The target is the bacterial flagellar secretion chaperone FliS.

Target sequence: MNGSAAISTYRSVSNQSAVVDTNPHQLVLMLIDGAIEKTGAALGRLRSGEIAEKGRLIGGSIAIIDGLRVSLDHEAGGELAANLERIYDYMSRRLLEANMRNEPAGLEEVISLLKEIREAWSAIPQEVRGGRCARSDGRQQTLAAQ

Starting binder sequence: MAGMTRREQFQWLAREKPDKPPYPLSEAQQDLIREMILIIFEDDEGESAESRARLRDVLERLKRVVRRERRERRERREGRGRRRR

Folding the sequences together gives this model.
């Protein structure tokens, strides 16, 4: 194995390890990023006149957004979860509308909203990110607080 | 929320953190979300019909897990609220 092959193998293992070891907060970020990527790809396909591919990509983004919506825990998250659900519902409707009318503006709007949610989600302090229930006992612990 | 821009609403979200996040995610939910992410990772540009079907199947399974876990938690809470079991 020369050095080039070893580097390639390392990056591949690192990507898989990131998914396997990912805490709940990071899992949500990865879904948001996936929706951004698919909607952005759909926008590019729309501008290139590749309408069938655009529609398939929008469908994928809607599925990811639906996963974000159904995973909300309204009992735990209260008003925040309710607000996120309303925003996710709006984005799904906007994507369906933009898909039907081939409107770049609708796709651009949803990308902007997803990026705002991503920014807000990334800004949540370590102490409240969750993940306590993944393998922990009932104690509240944060990585920063140790 | 009426009267605020979307940017202000999301900055409010970042400042007004609850004790728990809106995505506590059980282990079962995490496993299904990891499966969704891996499907997304494999789909480099266009989606095959197989990838779309896999993604929808995982989403339906996630819905079932979430519904079951919510029902179980609700039953425990209602049992406490009225001197039950």
């Amino acid at each position: 194995m020369n050095g080039s092959a070893a580097i390639s193998t390392y990056r591949s293992v690192s990507n898989q390890s990131a998914v396997v070891d990912t805490n709940p907060h990071q899992l949500v970020l990865m879904l948001i990023d996936g929706a951004i990527e698919k909607t952005g790809a759909a926008l590019g396909r729309l501008r290139s006149g590749e309408i069938a591919e655009k529609g398939r990509l929008i469908g994928g983004s809607i599925a990811i957004i639906d996963g974000l919506r159904v995973s909300l825990d309204h009992e735990a998250g209260g008003e925040l979860a309710a607000n996120l659900e309303r925003i996710y519902d709006y984005m799904s409707r906007r994507l369906l509308e933009a898909n039907m009318r081939n409107e770049p503006a609708g796709l651009e709007e949803v990308i902007s909203l997803l990026k705002e949610i991503r920014e807000a989600w990334s800004a949540i302090p370590q102490e409240v990110r969750g993940g306590r229930c993944a393998r922990s006992d009932g104690r509240q612990q944060t990585l920063a607080a140790q | 929320m009426a009267g605020m821009t979307r940017r202000e609403q999301f900055q409010w979200l970042a400042r007004e953190k609850p004790d728990k996040p809106p995505y506590p995610l059980s282990e079962a939910q995490q496993d299904l979300i990891r499966e969704m992410i891996l499907i997304i990772f494999e789909d480099d540009e266009g989606e095959s019909a197989e990838s779309r079907a896999r993604l929808r199947d995982v989403l339906e399974r996630l819905k079932r897990v979430v519904r079951r876990e919510r029902r179980e938690r609700r039953e425990r809470r209602e049992g406490r609220g009225r001197r039950r079991r």

All structures and binding effects described here, however plausible, are computed rather than measured.

## Step 1: Glu45→Ser

When Glu45→Ser is introduced into a binder loop, the predicted complex is about as tight as before. Glutamate forms a salt bridge with target Arg45, which the short, neutral serine only grazes, so this charge pair appears dispensable. The starting design remains the parent sequence.

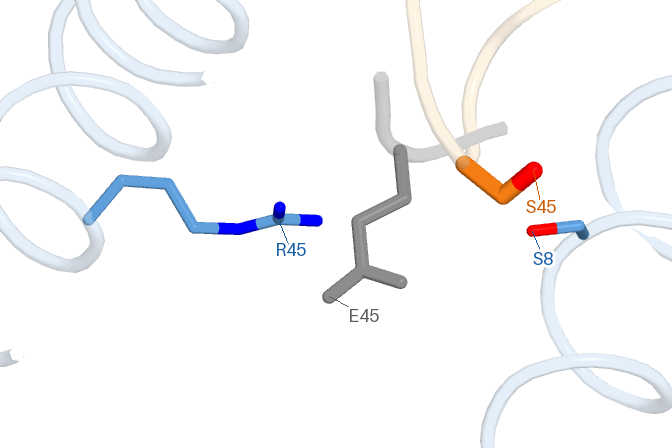
Glu45→Ser, with the old side chain in gray, the new one in orange, and target Ser8 and Arg45 in blue. Dashes in these pictures mark polar contacts in a single prediction; only those that persist from model to model count as bonds in the text.

## Step 2: Lys63→Thr

Lys63→Thr, in binder helix 3, has a neutral influence on predicted binding and is not kept. Lysine pairs with target Asp66 and rests against Val70, but also lies near the target's positive Arg69. Threonine retains only a glancing contact with Val70. Losing the attraction may be offset by relieving the repulsion.

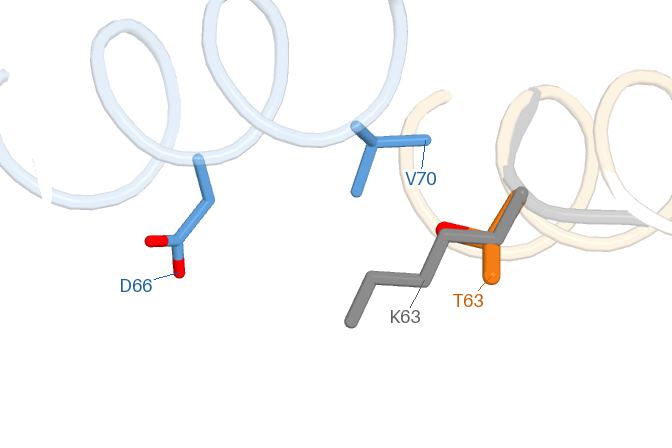
Lys63→Thr with target Asp66 and Val70.

## Step 3: Leu62→His

Benchmarked against the parent sequence, the Leu62→His variant ranks far lower for predicted binding. Both side chains reach from helix 3 to target Val70, and histidine adds a hydrogen bond to target Ser71, while binder Met36 loses contact with target Leu31. The new bond probably cannot repay the cost of placing a polar ring at a hydrophobic contact. Leucine stays.

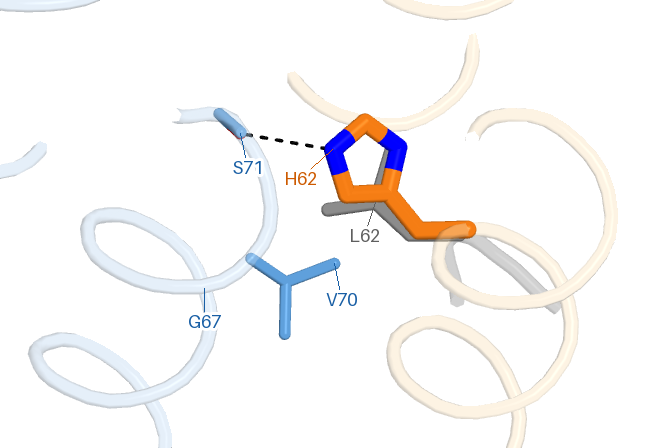
Leu62→His with target Gly67, Val70 and Ser71.

## Step 4: Glu45→Ala

For the loop change Glu45→Ala, predicted binding moves in neither direction. The salt bridge to target Arg45 gives way to a hydrogen bond from the alanine backbone to target Lys38, and binder Arg70 loses its hydrogen bonds to the target backbone. As with serine, the charge seems unnecessary. The parent sequence stands.

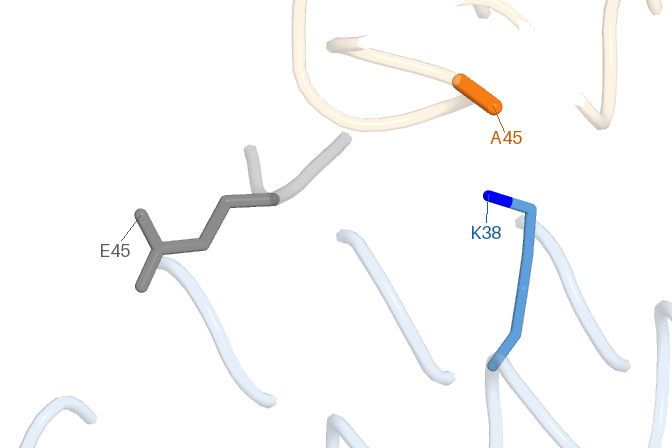
Glu45→Ala with target Lys38, the old binder overlaid on the new pose.

## Step 5: Arg77→Met

Computed binding strength for the Arg77→Met variant seems level with the parent sequence, which is retained. This helix 3 arginine forms a salt bridge with target Glu75, which methionine scarcely reaches. A new bridge between binder Asp44 and target Arg11 may compensate, or the original may contribute little.

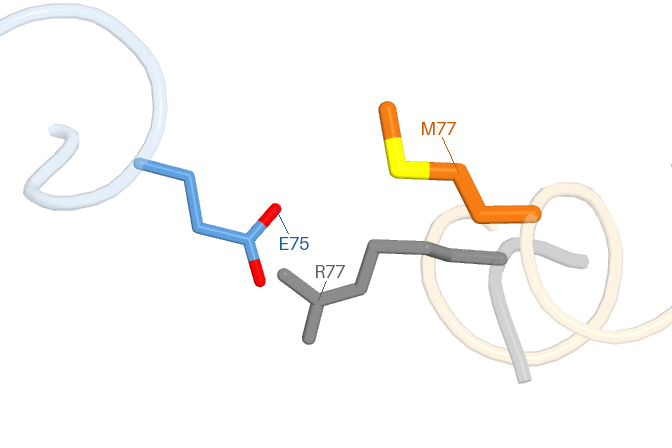
Arg77→Met with target Glu75.

## Step 6: Pro24→Arg

Versus the parent sequence, the Pro24→Arg variant is predicted to bind better, and the change is carried forward. At this loop position both residues lie against target Asp73 and Ala76, so the contacts alone do not explain the gain. A positive charge beside the acidic Asp73 is a plausible contributor.

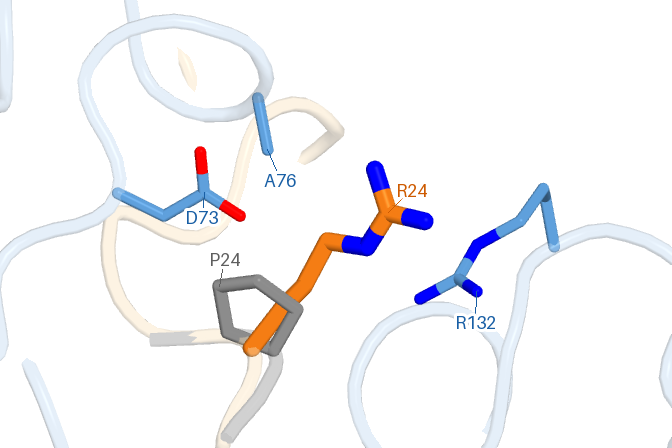
Pro24→Arg with target Asp73, Ala76 and Arg132.

## Step 7: Tyr23→Val

When Tyr23→Val is introduced into the same loop, the modelled complex is weaker. Tyrosine nestles among target Val28, Leu68, Ser71, Leu72 and Trp121, hydrogen bonding to the target's Tyr88 and Leu68 backbone. Valine keeps the Val28, Leu72 and Trp121 contacts but loses the rest. The pocket appears to favor the reach of the ring and its hydroxyl, and tyrosine stays.

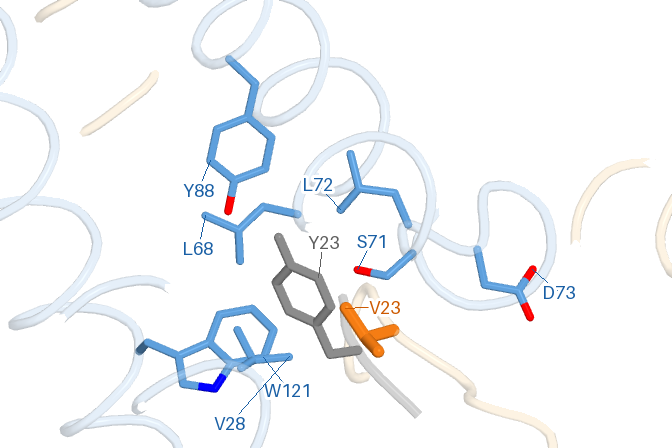
Tyr23→Val with target Val28, Leu68, Ser71, Leu72, Tyr88 and Trp121.

## Step 8: Lys63→Asn

Lys63→Asn, within helix 3, neither favors nor disfavors predicted binding and is set aside. Asparagine maintains contact with target Val70 but gives up the salt bridge to target Asp66. Together with the threonine variant, this suggests that the position does not require a positive charge.

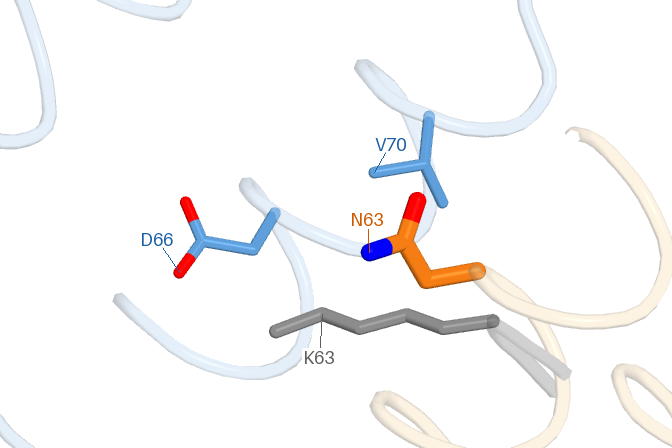
Lys63→Asn with target Asp66 and Val70.

## Step 9: Arg6→Ile

Compared with the parent sequence, the Arg6→Ile variant ranks higher for predicted binding and replaces it. In helix 1, arginine touches target Leu113, whereas isoleucine meets target Ile87 and Ile117. The pose shifts, and binder Phe10 leaves target Ile87, Leu113 and Glu116 for Leu80, Leu84 and Ala120. A branched hydrocarbon probably suits this nonpolar patch better than a charged side chain, and the reseating of Phe10 may also help.

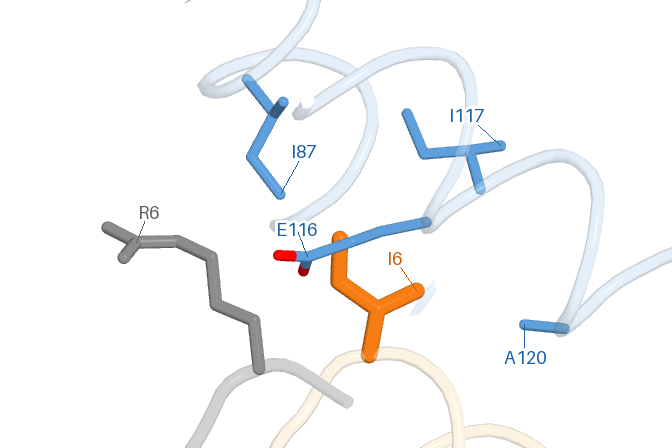
Arg6→Ile with target Ile87, Glu116, Ile117 and Ala120, the old binder overlaid on the new pose.

## Step 10: Arg34→Lys

For Arg34→Lys in helix 2, computed binding shows no clear movement. Arginine hydrogen bonds to the backbone of target Val19 and Thr22, while lysine bonds to that of Val20. Both lean on target Val19 and Leu27, so either long, positive donor seems to serve. Arginine is retained.

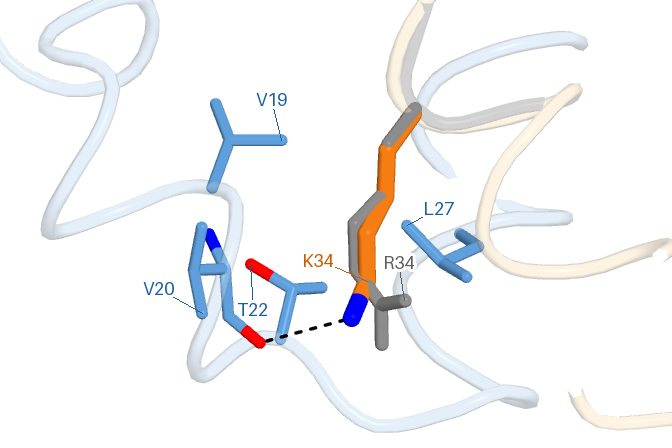
Arg34→Lys with target Val19, Val20, Thr22 and Leu27.

## Step 11: Val66→Phe

Predicted binding strength for the Val66→Phe variant is lower than for the parent sequence, so valine stays. This helix 3 valine sits against target Val70, whereas phenylalanine only brushes target Val70 and Leu72. The ring is probably too bulky to settle where the compact side chain fits.

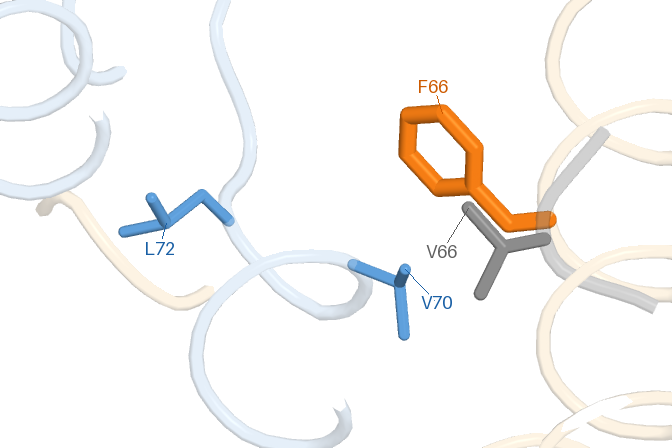
Val66→Phe with target Val70 and Leu72.

## Step 12: Glu47→Gly

Versus the parent sequence, the Glu47→Gly variant is expected to bind about equally well and is not adopted. A backbone hydrogen bond between this loop residue and target Arg56 fades to a marginal contact. Target Lys38 loses binder Ile40 but gains a salt bridge with binder Asp43, so the rearrangements may cancel.

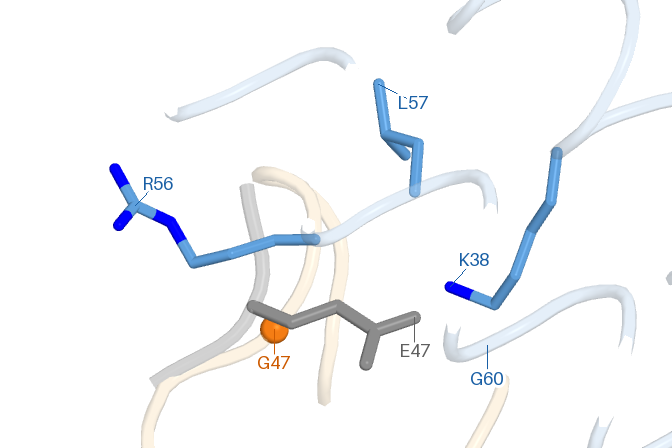
Glu47→Gly with target Lys38, Arg56, Leu57 and Gly60.

## Step 13: Arg73→Lys

When Arg73→Lys is introduced into helix 3, the predicted strength of the complex is essentially no different. Arginine forms salt bridges with target Asp73 and Glu75, while lysine merely skims Glu75. These pairs seem to add little, as is common where water competes for charged groups. The change is not kept.

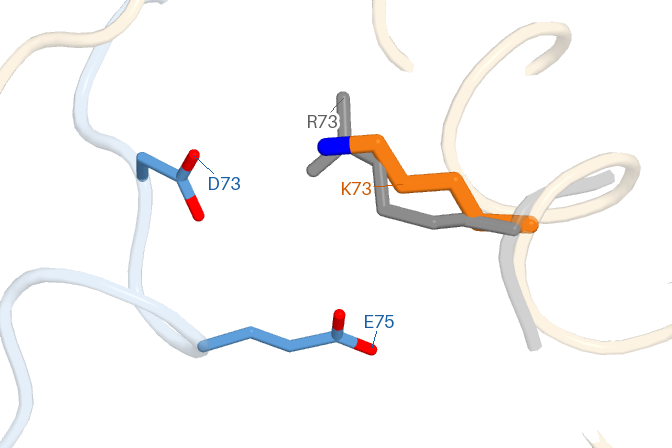
Arg73→Lys with target Asp73 and Glu75.

## Step 14: Phe10→Leu

Phe10→Leu, within helix 1, is neutral for modelled binding. Phenylalanine contacts target Leu80, Leu84, Ala120, Trp121 and Ile124, whereas leucine settles against target Ile87 and Ile117. This hydrophobic surface appears broad enough to accept either arrangement. Phenylalanine remains.

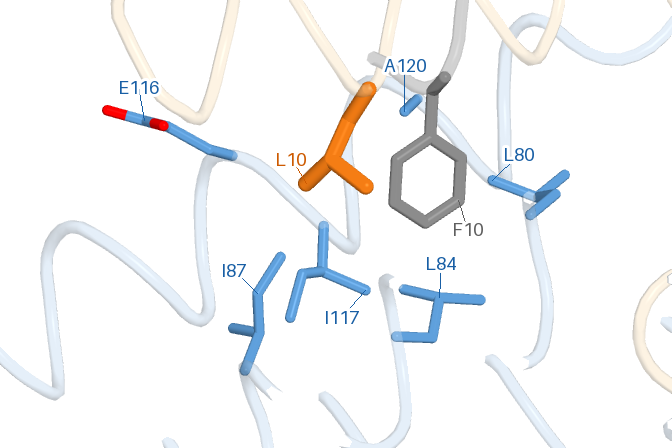
Phe10→Leu with target Leu80, Leu84, Ile87, Ile117 and Ala120, the old binder overlaid on the new pose.

## Step 15: Pro18→Leu

Benchmarked against the parent sequence, the Pro18→Leu variant ranks lower for computed binding and is dropped. Both residues make only faint contact with target Val128, which does not explain the decline. Proline restricts the backbone and may help hold this binder loop in shape.

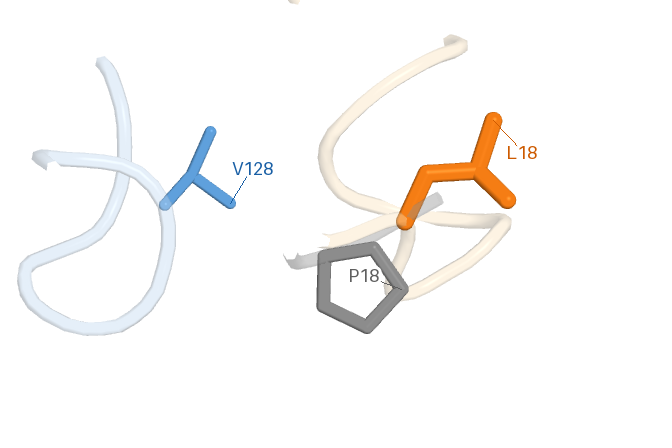
Pro18→Leu with target Val128.

## Step 16: Leu13→Gln

For Leu13→Gln in helix 1, the direction of predicted binding is upward, and the change joins the parent sequence. Both residues rest against target Leu80. Elsewhere, binder Pro22 and Phe41 lose contact with target Ala81 and Gly34, respectively. None of this accounts for the gain, although a polar amide might suit a partly exposed position.

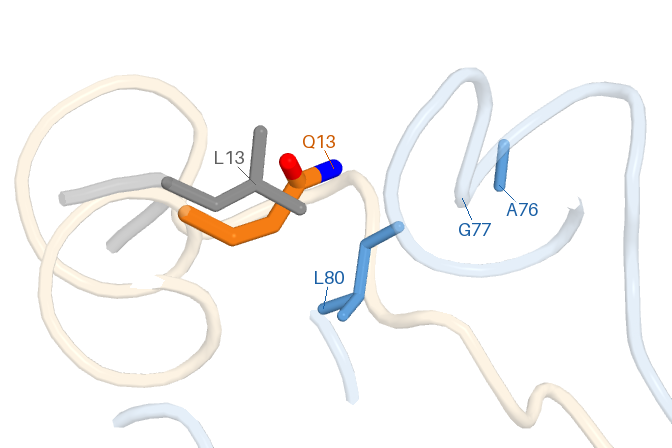
Leu13→Gln with target Ala76, Gly77 and Leu80.

## Step 17: Arg77→Lys

Modelled binding strength for the Arg77→Lys variant seems on a par with the parent sequence, which stands. Lysine preserves the salt bridge from helix 3 to target Glu75 and lies along that residue. Since methionine is also neutral here, the position appears tolerant.

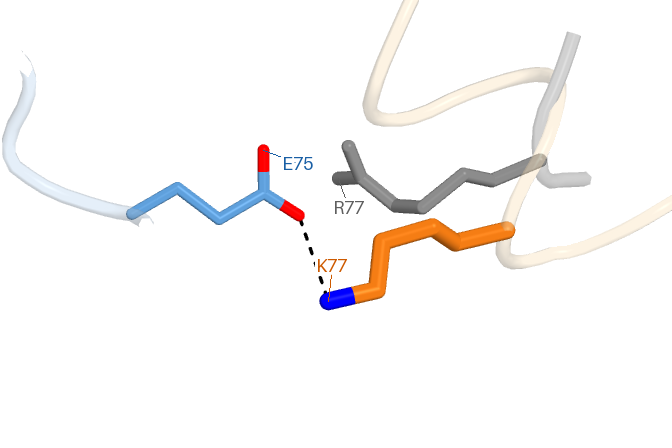
Arg77→Lys with target Glu75.

## Step 18: Arg24→Trp

Versus the parent sequence, the Arg24→Trp variant is predicted to bind worse. In the current model, the loop arginine touches target Ala76 and forms a salt bridge with target Asp73. Tryptophan still meets Asp73 but loses the bridge and the Ala76 contact. A preference for positive charge would explain why arginine, which stays, outranks both proline and tryptophan.

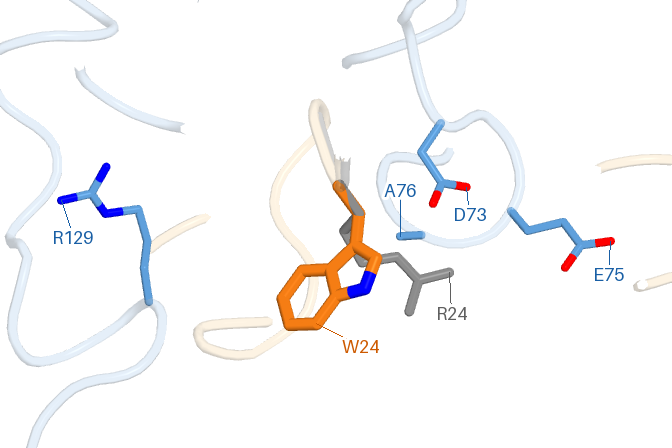
Arg24→Trp with target Asp73, Glu75, Ala76 and Arg129.

## Final design

The best design of the series combines Arg6→Ile, Leu13→Gln and Pro24→Arg. It ranks far above the start for predicted binding, and its interface is modelled with confidence.

Final binder sequence: MAGMTIREQFQWQAREKPDKPPYRLSEAQQDLIREMILIIFEDDEGESAESRARLRDVLERLKRVVRRERRERRERREGRGRRRR

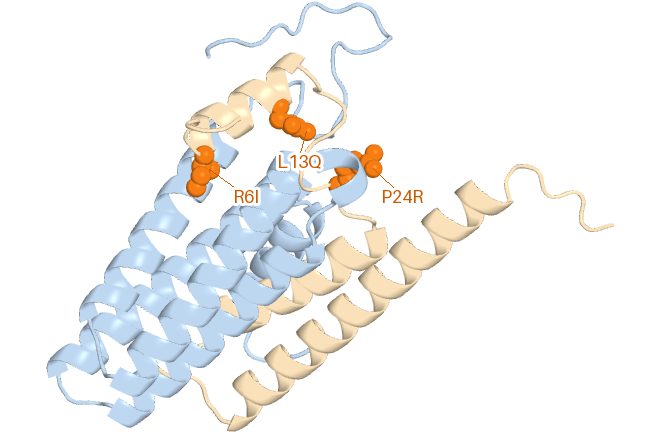
The final complex, with the target in pale blue, the binder in pale orange, and side chains that differ from the start as orange spheres.

## What the predictions favor

In binder helix 1, the predictions favor hydrophobic side chains at positions 6 and 10, facing the target surface around Leu84, Ile87 and Ile117, with glutamine over leucine at 13. In the following loop they favor proline at 18, tyrosine at 23 to fill the pocket by target Tyr88 and Trp121, and arginine at 24 beside target Asp73.

Helix 2 covers target Leu27, Met30 and Leu31 with binder Ile33, Met36 and Ile37, which are not varied here, and accepts arginine or lysine at 34. In helix 3, aliphatic residues are favored at 62 and 66, near target Val70. The salt bridges from binder positions 45, 63, 73 and 77 can each be given up singly at little predicted cost. The changes to avoid are a polar ring at 62 above all, then a bulky ring at 66 or 24, a small side chain at 23, and leucine in place of the proline at 18.